# Shaping an antibody against the tail terminator

Let's begin with a phenylalanine. It sits at the end of a helix near the C-terminus of our target, the tail terminator, in a site that mixes hydrophobic side chains with acidic ones.

Here is the target: MTDIKARERSAERKEFLGALLTTAIEGGVNYWAQVVEYKWDCDEPYAVLVDCEEAEEDEPERLLVDLDVIARGINKIASGEVGFYNMGYEGDSNTRMLVLNRTNGTDDRLGDYDALDADAVVQVGLFGEIVFG

And here is our starting antibody Fv: VH: QVQLQQSGPRLVRPSQTLSLTCAISGDSITRARLAWSWIRQSPSRGLEWLGRTTVGNRRRNYYAVSVKSRITVNPDTSRNQFTLQLNSVTPEDTALYYCAREKLVPENHYYIDYWGQGTLVTVSS VL: QSALTQPASVSGSPGQSITISCTGTSSNIGYYDSVSWYQQHPDKAPKVLLYDVSKRASGVSSRFSGSKSGNTASLTISGLQAEDQADYHCSSTAGDNLLVFGGGTKLTVL

Co-folded model of the target and the binder:
């Protein structure tokens, strides 16, 4: 996919995407991934994951999770391109994530996100689908 | 070491169903980032990717447009194997059939990282 | 008819570099950075050399490299050796996570 020479993300957008990233890394992904690098206290937070099914290999694939991965994941979930269900919330999970994505999390009348949502965002951003869980 | 061992009949009559089995050793069919596929090869058309199945969290089938109406790929998790069924075969389906393992990598890409030994299937009266 | 176009044959002498092309469309090679290359010796199954255009599979010599420009991907083999004589196949993602293959290229080492 070509890089859209984007306007720099707003502070509000960076904060929303960063919170999703930290929620996923600190609580969401641990059942399928080992976090081998993690930097959250900077303008461009990121993590590097290793798939637990590959952890015993000599040179396991390093999976970069940065704000672009988070944005790609939540945009695909919000658009309905990738179906998603979190049983911890009533109603349609894709619609809830659409409202959160559109408002950088300020409209949570359908519910906020949790670690399961953040994990789904990471997986979809990395792989284009929810692979684990 | 991952190995894919194929079995099935080598002669099939026109209009019948071609069925092949691929047994997996050294790996599990249920690994989340893996997919299991069939490819065939003939002198006139070279390699043709036919389709894949994924197992685990999201079971899904992907089939090449040219065979989509006739193909089924089925996993059998209890036997750690998967099968190809191709209905209504004609002599044009004569080919060397391979089963394969595919791996999902970032940005939703697959590549084939292990191939079976191949089974020559002849479709003839 | 193959979805991706490769030359039918290429030849080179030991020690030389050769390049095999794989041309598709803006709907496959031009859109996805997912080209893979497979080496196939006579009477053997293919084996992967490269994936995602330029990434080498485990154990594959650095003499094999890959690139793409627009709708055309290239496999380059440097320091050609006799054992490189084989068929070479390219593949790419084509919509909806389907794969398509090129027609194959026979490399002869003279």
């Amino acid at each position: 996919m070509t890089d859209i020479k984007a306007r720099e993300r707003s502070a509000e957008r960076k904060e929303f995407l960063g919170a999703l990233l930290t929620t996923a890394i600190e609580g969401g992904v641990n059942y399928w991934a080992q976090v081998v690098e993690y930097k959250w206290d900077c303008d461009e937070p990121y993590a590097v994951l290793v798939d637990c099914e590959e952890a015993e290999e000599d040179e396991p694939e390093r999976l970069l999770v940065d704000l672009d991965v988070i944005a790609r994941g939540i945009n695909k979930i919000a658009s309905g391109e990738v179906g998603f269900y979190n049983m911890g919330y009533e109603g349609d999970s894709n619609t809830r994530m659409l409202v959160l994505n559109r408002t950088n999390g300020t409209d949570d009348r359908l519910g906020d996100y949790d670690a399961l949502d953040a994990d789904a965002v990471v997986q979809v951003g990395l792989f284009g689908e929810i692979v684990f869980g | 070491q991952v190995q894919l061992q194929q079995s099935g009949p080598r002669l099939v009559r026109p209009s019948q169903t071609l069925s092949l089995t691929c047994a997996i050793s050294g790996d599990s069919i249920t690994r989340a980032r893996l997919a299991w596929s069939w490819i065939r090869q003939s002198p006139s058309r070279g390699l043709e990717w036919l389709g894949r199945t994924t197992v685990g969290n999201r079971r899904r089938n992907y089939y090449a447009v040219s065979v989509k109406s006739r193909i089924t790929v089925n996993p059998d998790t209890s036997r750690n194997q998967f099968t190809l069924q191709l209905n209504s075969v004609t002599p044009e389906d004569t080919a060397l059939y391979y089963c394969a393992r595919e791996k999902l990598v970032p940005e939703n890409h697959y590549y084939i990282d292990y191939w079976g030994q191949g089974t020559l299937v002849t479709v003839s009266s | 008819q193959s979805a991706l176009t490769q030359p039918a044959s290429v030849s080179g002498s030991p020690g030389q570099s050769i390049t095999i092309s794989c041309t598709g469309t803006s709907s496959n090679i031009g859109y996805y950075d997912s080209v893979s290359w497979y080496q196939q010796h006579p009477d053997k199954a293919p084996k992967v050399l490269l994936y995602d255009v330029s990434k080498r599979a485990s154990g594959v010599s650095s003499r094999f490299s890959g690139s793409k420009s627009g709708n055309t991907a290239s496999l380059t083999i440097s320091g050609l050796q006799a054992e490189d004589q084989a068929d070479y196949h390219c593949s790419s993602t084509a919509g909806d996570n389907l794969l398509v293959f090129g027609g194959g290229t026979k490399l002869t080492v003279l």

Every structure we discuss is a model, and every effect on binding is predicted from such models rather than measured. Antibody residues carry the label VH or VL and are numbered sequentially along each chain; unlabelled residues belong to the target.

At the outset, CDR-H3 gathers around that phenylalanine, Phe127. CDR-H1 faces the acidic Asp51, Glu53, Glu54 and Glu61, while CDR-H2 meets the target's C-terminal loop.

## VH p.Arg60Lys and VH p.Glu107Gly

It would seem that these two changes leave predicted affinity higher than at the start. VH position 60, in CDR-H2, has no lasting contact either way. In CDR-H3, VH Gly107 keeps the glutamate's backbone hydrogen bond to Leu126, which needs no side chain. The contacts don't explain the gain, but this variant becomes our working design.

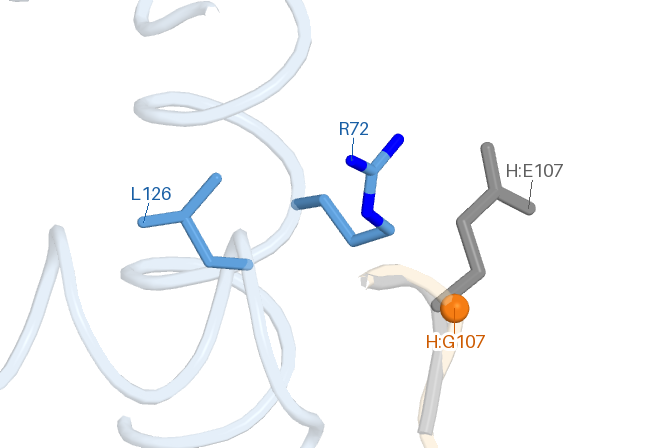
VH p.Glu107Gly is shown near Arg72 and Leu126, with the old residue gray, the new one orange and the target's residues blue. In every panel, a dashed line is a polar contact in that particular model; some don't hold up in repeat predictions, and the text doesn't count them.

## VH p.Asn57Gly and VH p.Leu104Ser

The predicted affinity conferred by this pair falls far below that of the working design. Beforehand, VH Asn57 in CDR-H2 hydrogen-bonds to the Gly133 backbone, and VH Leu104 in CDR-H3 rests against Phe127. The variant cannot be placed reliably on the target. Perhaps glycine forfeits the bond, or small, polar serine covers the ring poorly.

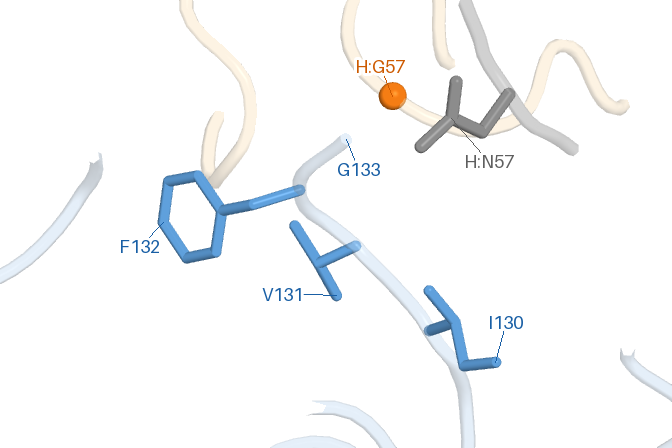
VH p.Asn57Gly appears beside target residues Ile130 through Gly133.

## VH p.Ala32Val and VH p.Asn57His

With these changes, affinity is expected to decrease. Yet VH Val32, in CDR-H1, touches Val131 and Phe132 just as alanine does. VH His57 keeps the bond to Gly133 and adds packing from Val131 through Gly133. Crowding is possible, though the contacts offer no clear cause.

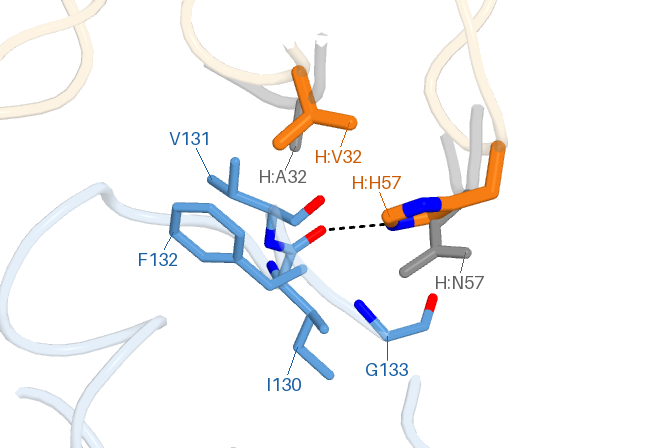
VH p.Asn57His and VH p.Ala32Val are drawn with target Val131, Phe132 and Gly133.

## VH p.Lys103Tyr and VH p.Asn108Leu

The status of this CDR-H3 pair: predicted affinity greatly diminished versus the working design. VH Tyr103 trades lysine's salt bridge with Glu54 for a hydrogen bond and packing. VH Leu108 stays against Phe127, adds a backbone hydrogen bond to it, and touches Glu129 instead of Gly128. The new contacts may be poor compensation for a lost charge pair.

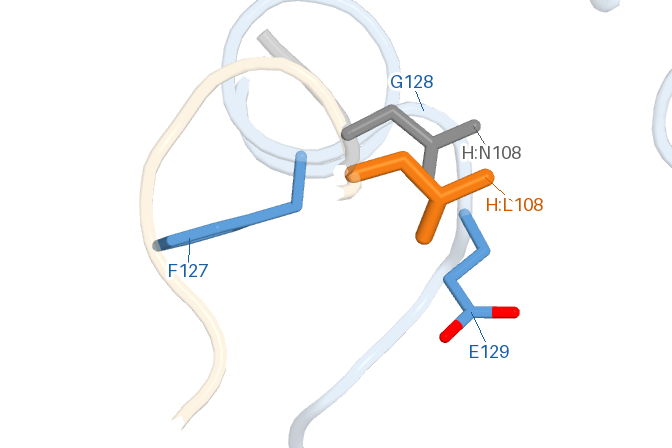
VH p.Asn108Leu is shown with target Phe127, Gly128 and Glu129.

## VH p.Ala32Leu and VH p.Arg33Tyr

It would seem that these CDR-H1 changes leave modelled affinity far lower. Consider what we start with: VH Ala32 lies against Val131 and Phe132, while VH Arg33 bridges to Asp51, Glu54 and Glu61 and touches Phe127 and Phe132. No dependable binding arrangement emerges afterward. Neutral tyrosine cannot supply those salt bridges, and leucine may be too bulky.

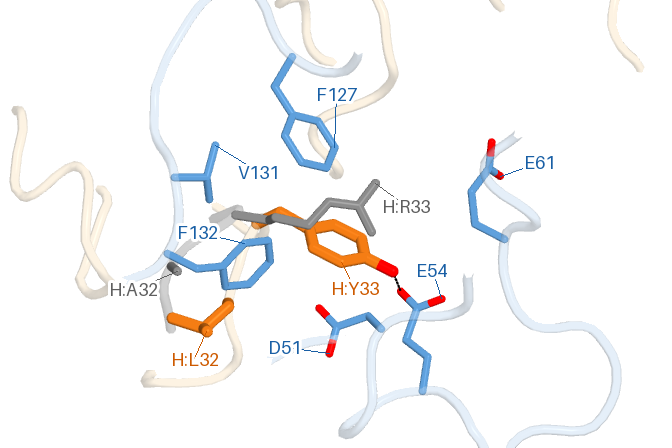
VH p.Arg33Tyr and VH p.Ala32Leu appear among target Asp51, Glu54, Glu61, Phe127 and Phe132.

## VH p.Arg58Asn and VH p.Lys103Tyr

The computed affinity of this variant trails that of the working design. VH Arg58, in CDR-H2, only grazes Glu129 and Ile130, and asparagine grazes Ile130 alone. VH Tyr103 again turns the Glu54 salt bridge into a hydrogen bond. Both changes remove positive charge, which is plausibly costly opposite an acidic surface.

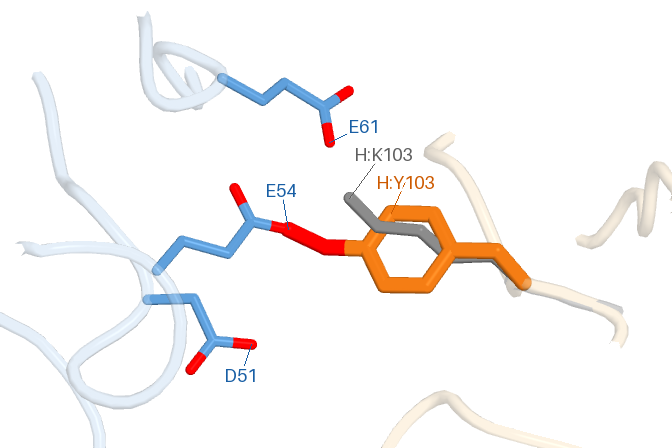
VH p.Lys103Tyr is drawn with target Asp51, Glu54 and Glu61.

## VH p.Ala32Ile and VH p.Leu104Glu

If we make these changes, predicted affinity drops sharply. VH Ala32 normally meets Val131 and Phe132, and VH Leu104 meets Phe127, but the variant's position is too uncertain to trace contacts. Branched isoleucine may not fit, and glutamate would bring a charge against a hydrophobic ring.

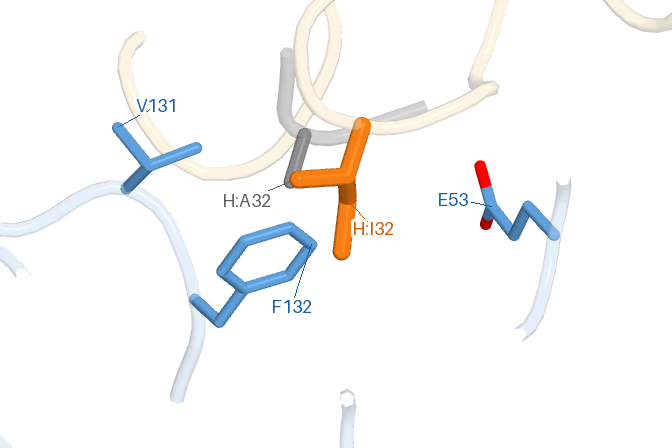
VH p.Ala32Ile appears with target Glu53, Val131 and Phe132.

## VH p.Asn108Glu and VL p.Tyr51Leu

The status here: predicted affinity improved over the working design. VH Glu108 preserves asparagine's packing against Phe127 and Gly128 and adds a salt bridge to Lys76, a basic helix residue in this largely acidic site. VL position 51, in the framework, has no consistent contact before or after. The bridge is therefore the likelier explanation, though we cannot separate the two changes. We carry both forward.

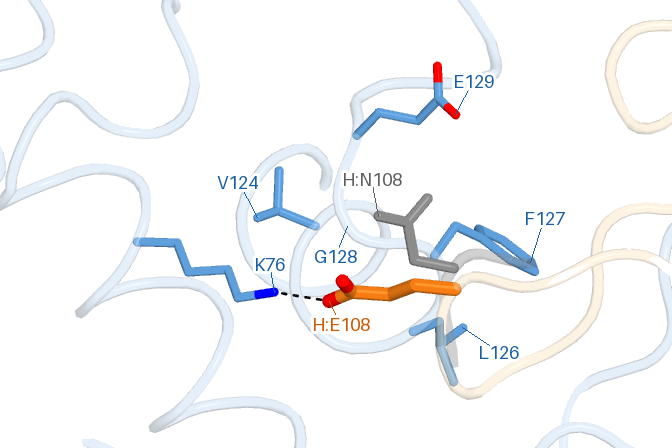
VH p.Asn108Glu is shown with target Lys76, Phe127 and Gly128.

## VH p.Ala32Arg and VH p.Leu104Tyr

It would seem that this pair leaves predicted affinity much lower. In the working design, VH Ala32 touches Phe132, and VH Leu104 touches Phe127 and Glu129. With both enlarged, we get no trustworthy complex. Arginine near acids and tyrosine near phenylalanine sound reasonable, but there may be too little room.

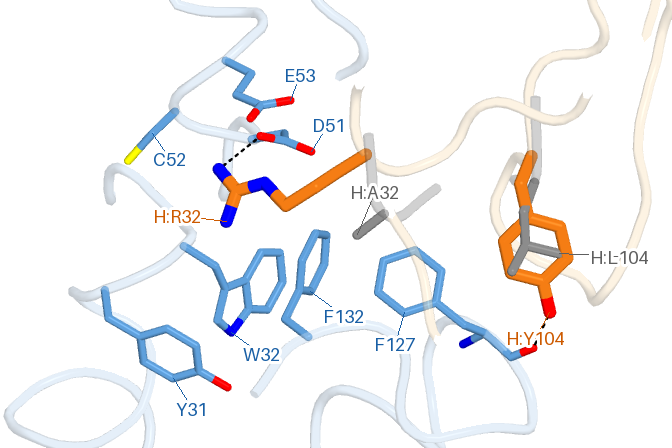
VH p.Ala32Arg and VH p.Leu104Tyr are drawn among target Asp51, Glu53, Phe127 and Phe132.

## VH p.Val105Met and VL p.Leu51Tyr

The predicted affinity conferred by these changes exceeds that of the working design. In CDR-H3, VH Val105 merely brushes Glu61, Leu126 and Phe127, whereas the longer methionine settles against Glu61. The restored VL Tyr51 hydrogen-bonds to that same glutamate, where leucine has no stable contact.

Elsewhere, VH Arg33 gains packing against Asp51, but it and VH Lys103 lose salt bridges to Glu61. VH Leu104 leaves Glu129, and VL Asp52 comes close to the like-charged Glu61. The new contacts apparently outweigh these costs, and we keep both changes.

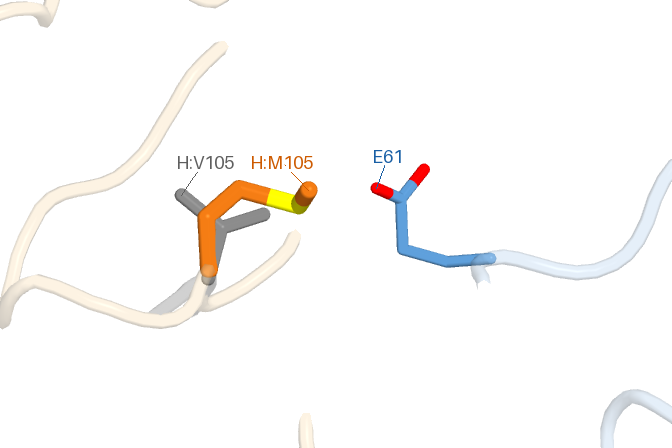
VH p.Val105Met appears beside target Glu61.

## VH p.Arg58Trp and VL p.Lys55Phe

With this pair, affinity is expected to fall steeply. By now VH Arg58 lies against Val131 and Glu129, forming a salt bridge with the latter, and VL Lys55 in CDR-L2 pairs with Glu61. Tryptophan contacts Ile130 instead, and phenylalanine finds no steady partner. VH Ala32 also loses a backbone hydrogen bond to Glu53. VH Arg33 and VH Lys103 regain their bridges to Glu61, seemingly without making up the difference.

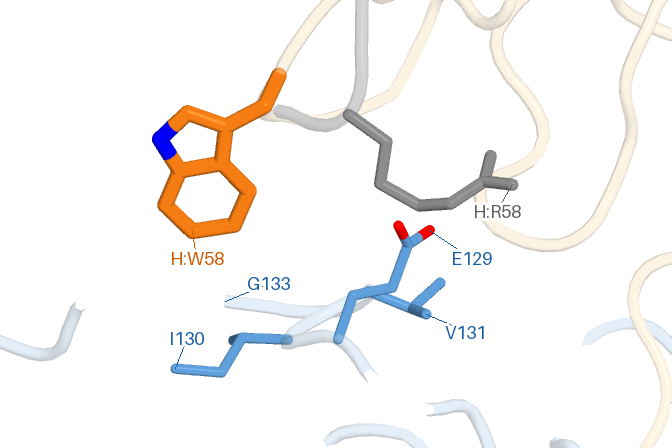
VH p.Arg58Trp is shown with target Glu129, Ile130 and Val131.

## VH p.Glu108Lys and VH p.Tyr110Arg

The status of these CDR-H3 changes: modelled affinity greatly diminished versus the working design. VH Lys108 loses the Lys76 bridge and the Phe127 contact, keeping only Gly128, and VH Pro106 also slips off Phe127. VH position 110 just skims Glu129 either way. Repulsion from Lys76 is a likely cause, so local charge seems to matter even on an acidic target.

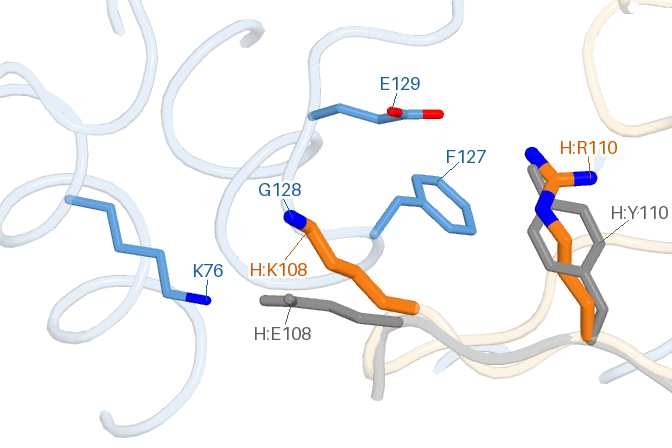
VH p.Glu108Lys and VH p.Tyr110Arg appear with target Lys76, Phe127, Gly128 and Glu129.

## VH p.Ala32Tyr and VH p.Arg33Trp

It would seem that these two aromatics leave computed affinity far lower. VH Ala32 ordinarily bonds to Glu53 and nestles against Val131 and Phe132, while VH Arg33 pairs with Asp51 and Glu54 and touches Phe127 and Phe132. The variant finds no convincing fit, plausibly because it adds bulk while removing charge.

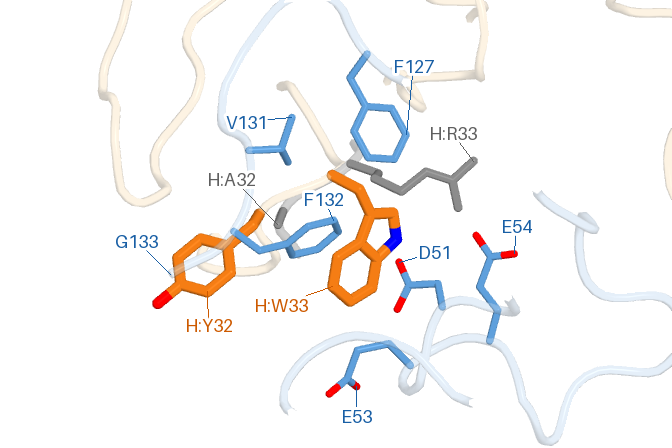
VH p.Arg33Trp and VH p.Ala32Tyr are drawn with target Asp51, Glu53, Glu54, Phe127 and Phe132.

## VH p.Arg31Asn and VH p.Arg58Lys

The predicted affinity of this variant trails far behind that of the working design. VH Arg31, in CDR-H1, forms salt bridges with Glu53 and Glu57, whereas asparagine scarcely reaches Glu53. VH Lys58 keeps its charge yet loses hold of Glu129 and Val131, perhaps for want of arginine's reach. The VH Ala32 bond to Glu53 and the VH Arg33 packing against Asp51 disappear too.

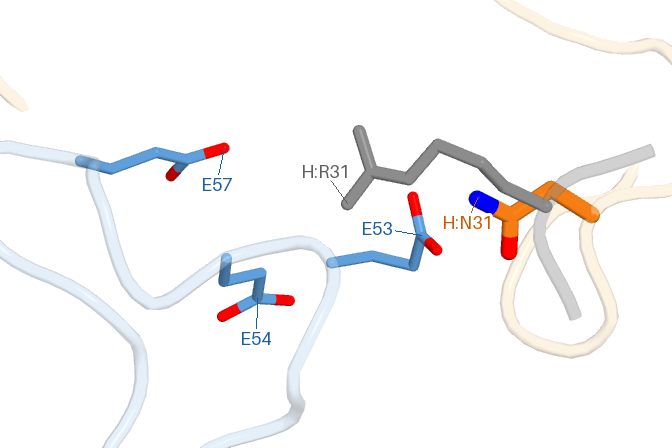
VH p.Arg31Asn is shown with target Glu53, Glu54 and Glu57.

## VH p.Arg60Lys, p.Val105Met, p.Glu107Gly and p.Asn108Glu together

Our best design carries these four VH changes, with VL back at its starting sequence. Its interface is modelled with confidence, and it is predicted to bind far better than the start.

Here is its sequence: VH: QVQLQQSGPRLVRPSQTLSLTCAISGDSITRARLAWSWIRQSPSRGLEWLGRTTVGNRRKNYYAVSVKSRITVNPDTSRNQFTLQLNSVTPEDTALYYCAREKLMPGEHYYIDYWGQGTLVTVSS VL: QSALTQPASVSGSPGQSITISCTGTSSNIGYYDSVSWYQQHPDKAPKVLLYDVSKRASGVSSRFSGSKSGNTASLTISGLQAEDQADYHCSSTAGDNLLVFGGGTKLTVL

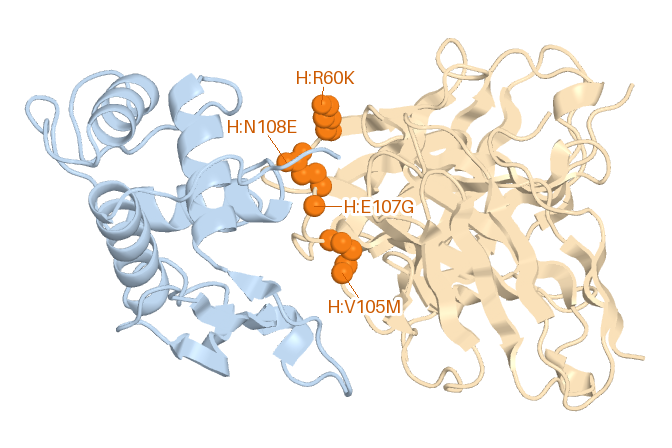
The whole final complex is shown with the target pale blue, the binder pale orange and the side chains that differ from the start as orange spheres.

So what does this target want? Our changes come in pairs, so single-position preferences remain inferences. The predictions favor positive side chains facing the acids: VH Arg31 at Glu53 and Glu57, VH Arg33 at Asp51 and Glu54, VH Lys103 at Glu54, VH Arg58 at Glu129, and VL Lys55 at Glu61. Opposite Lys76, they favor the negative VH Glu108.

Around Phe127, they favor the nonpolar VH Leu104 and VH Pro106, with the VH Gly107 backbone bonded to Leu126. VH Met105 and VL Tyr51 engage Glu61, and VH Asn57 holds Gly133. They steer us away from enlarging VH Ala32, replacing VH Leu104 with polar or bulkier residues, exchanging salt bridges for aromatic rings, and presenting a positive charge to Lys76.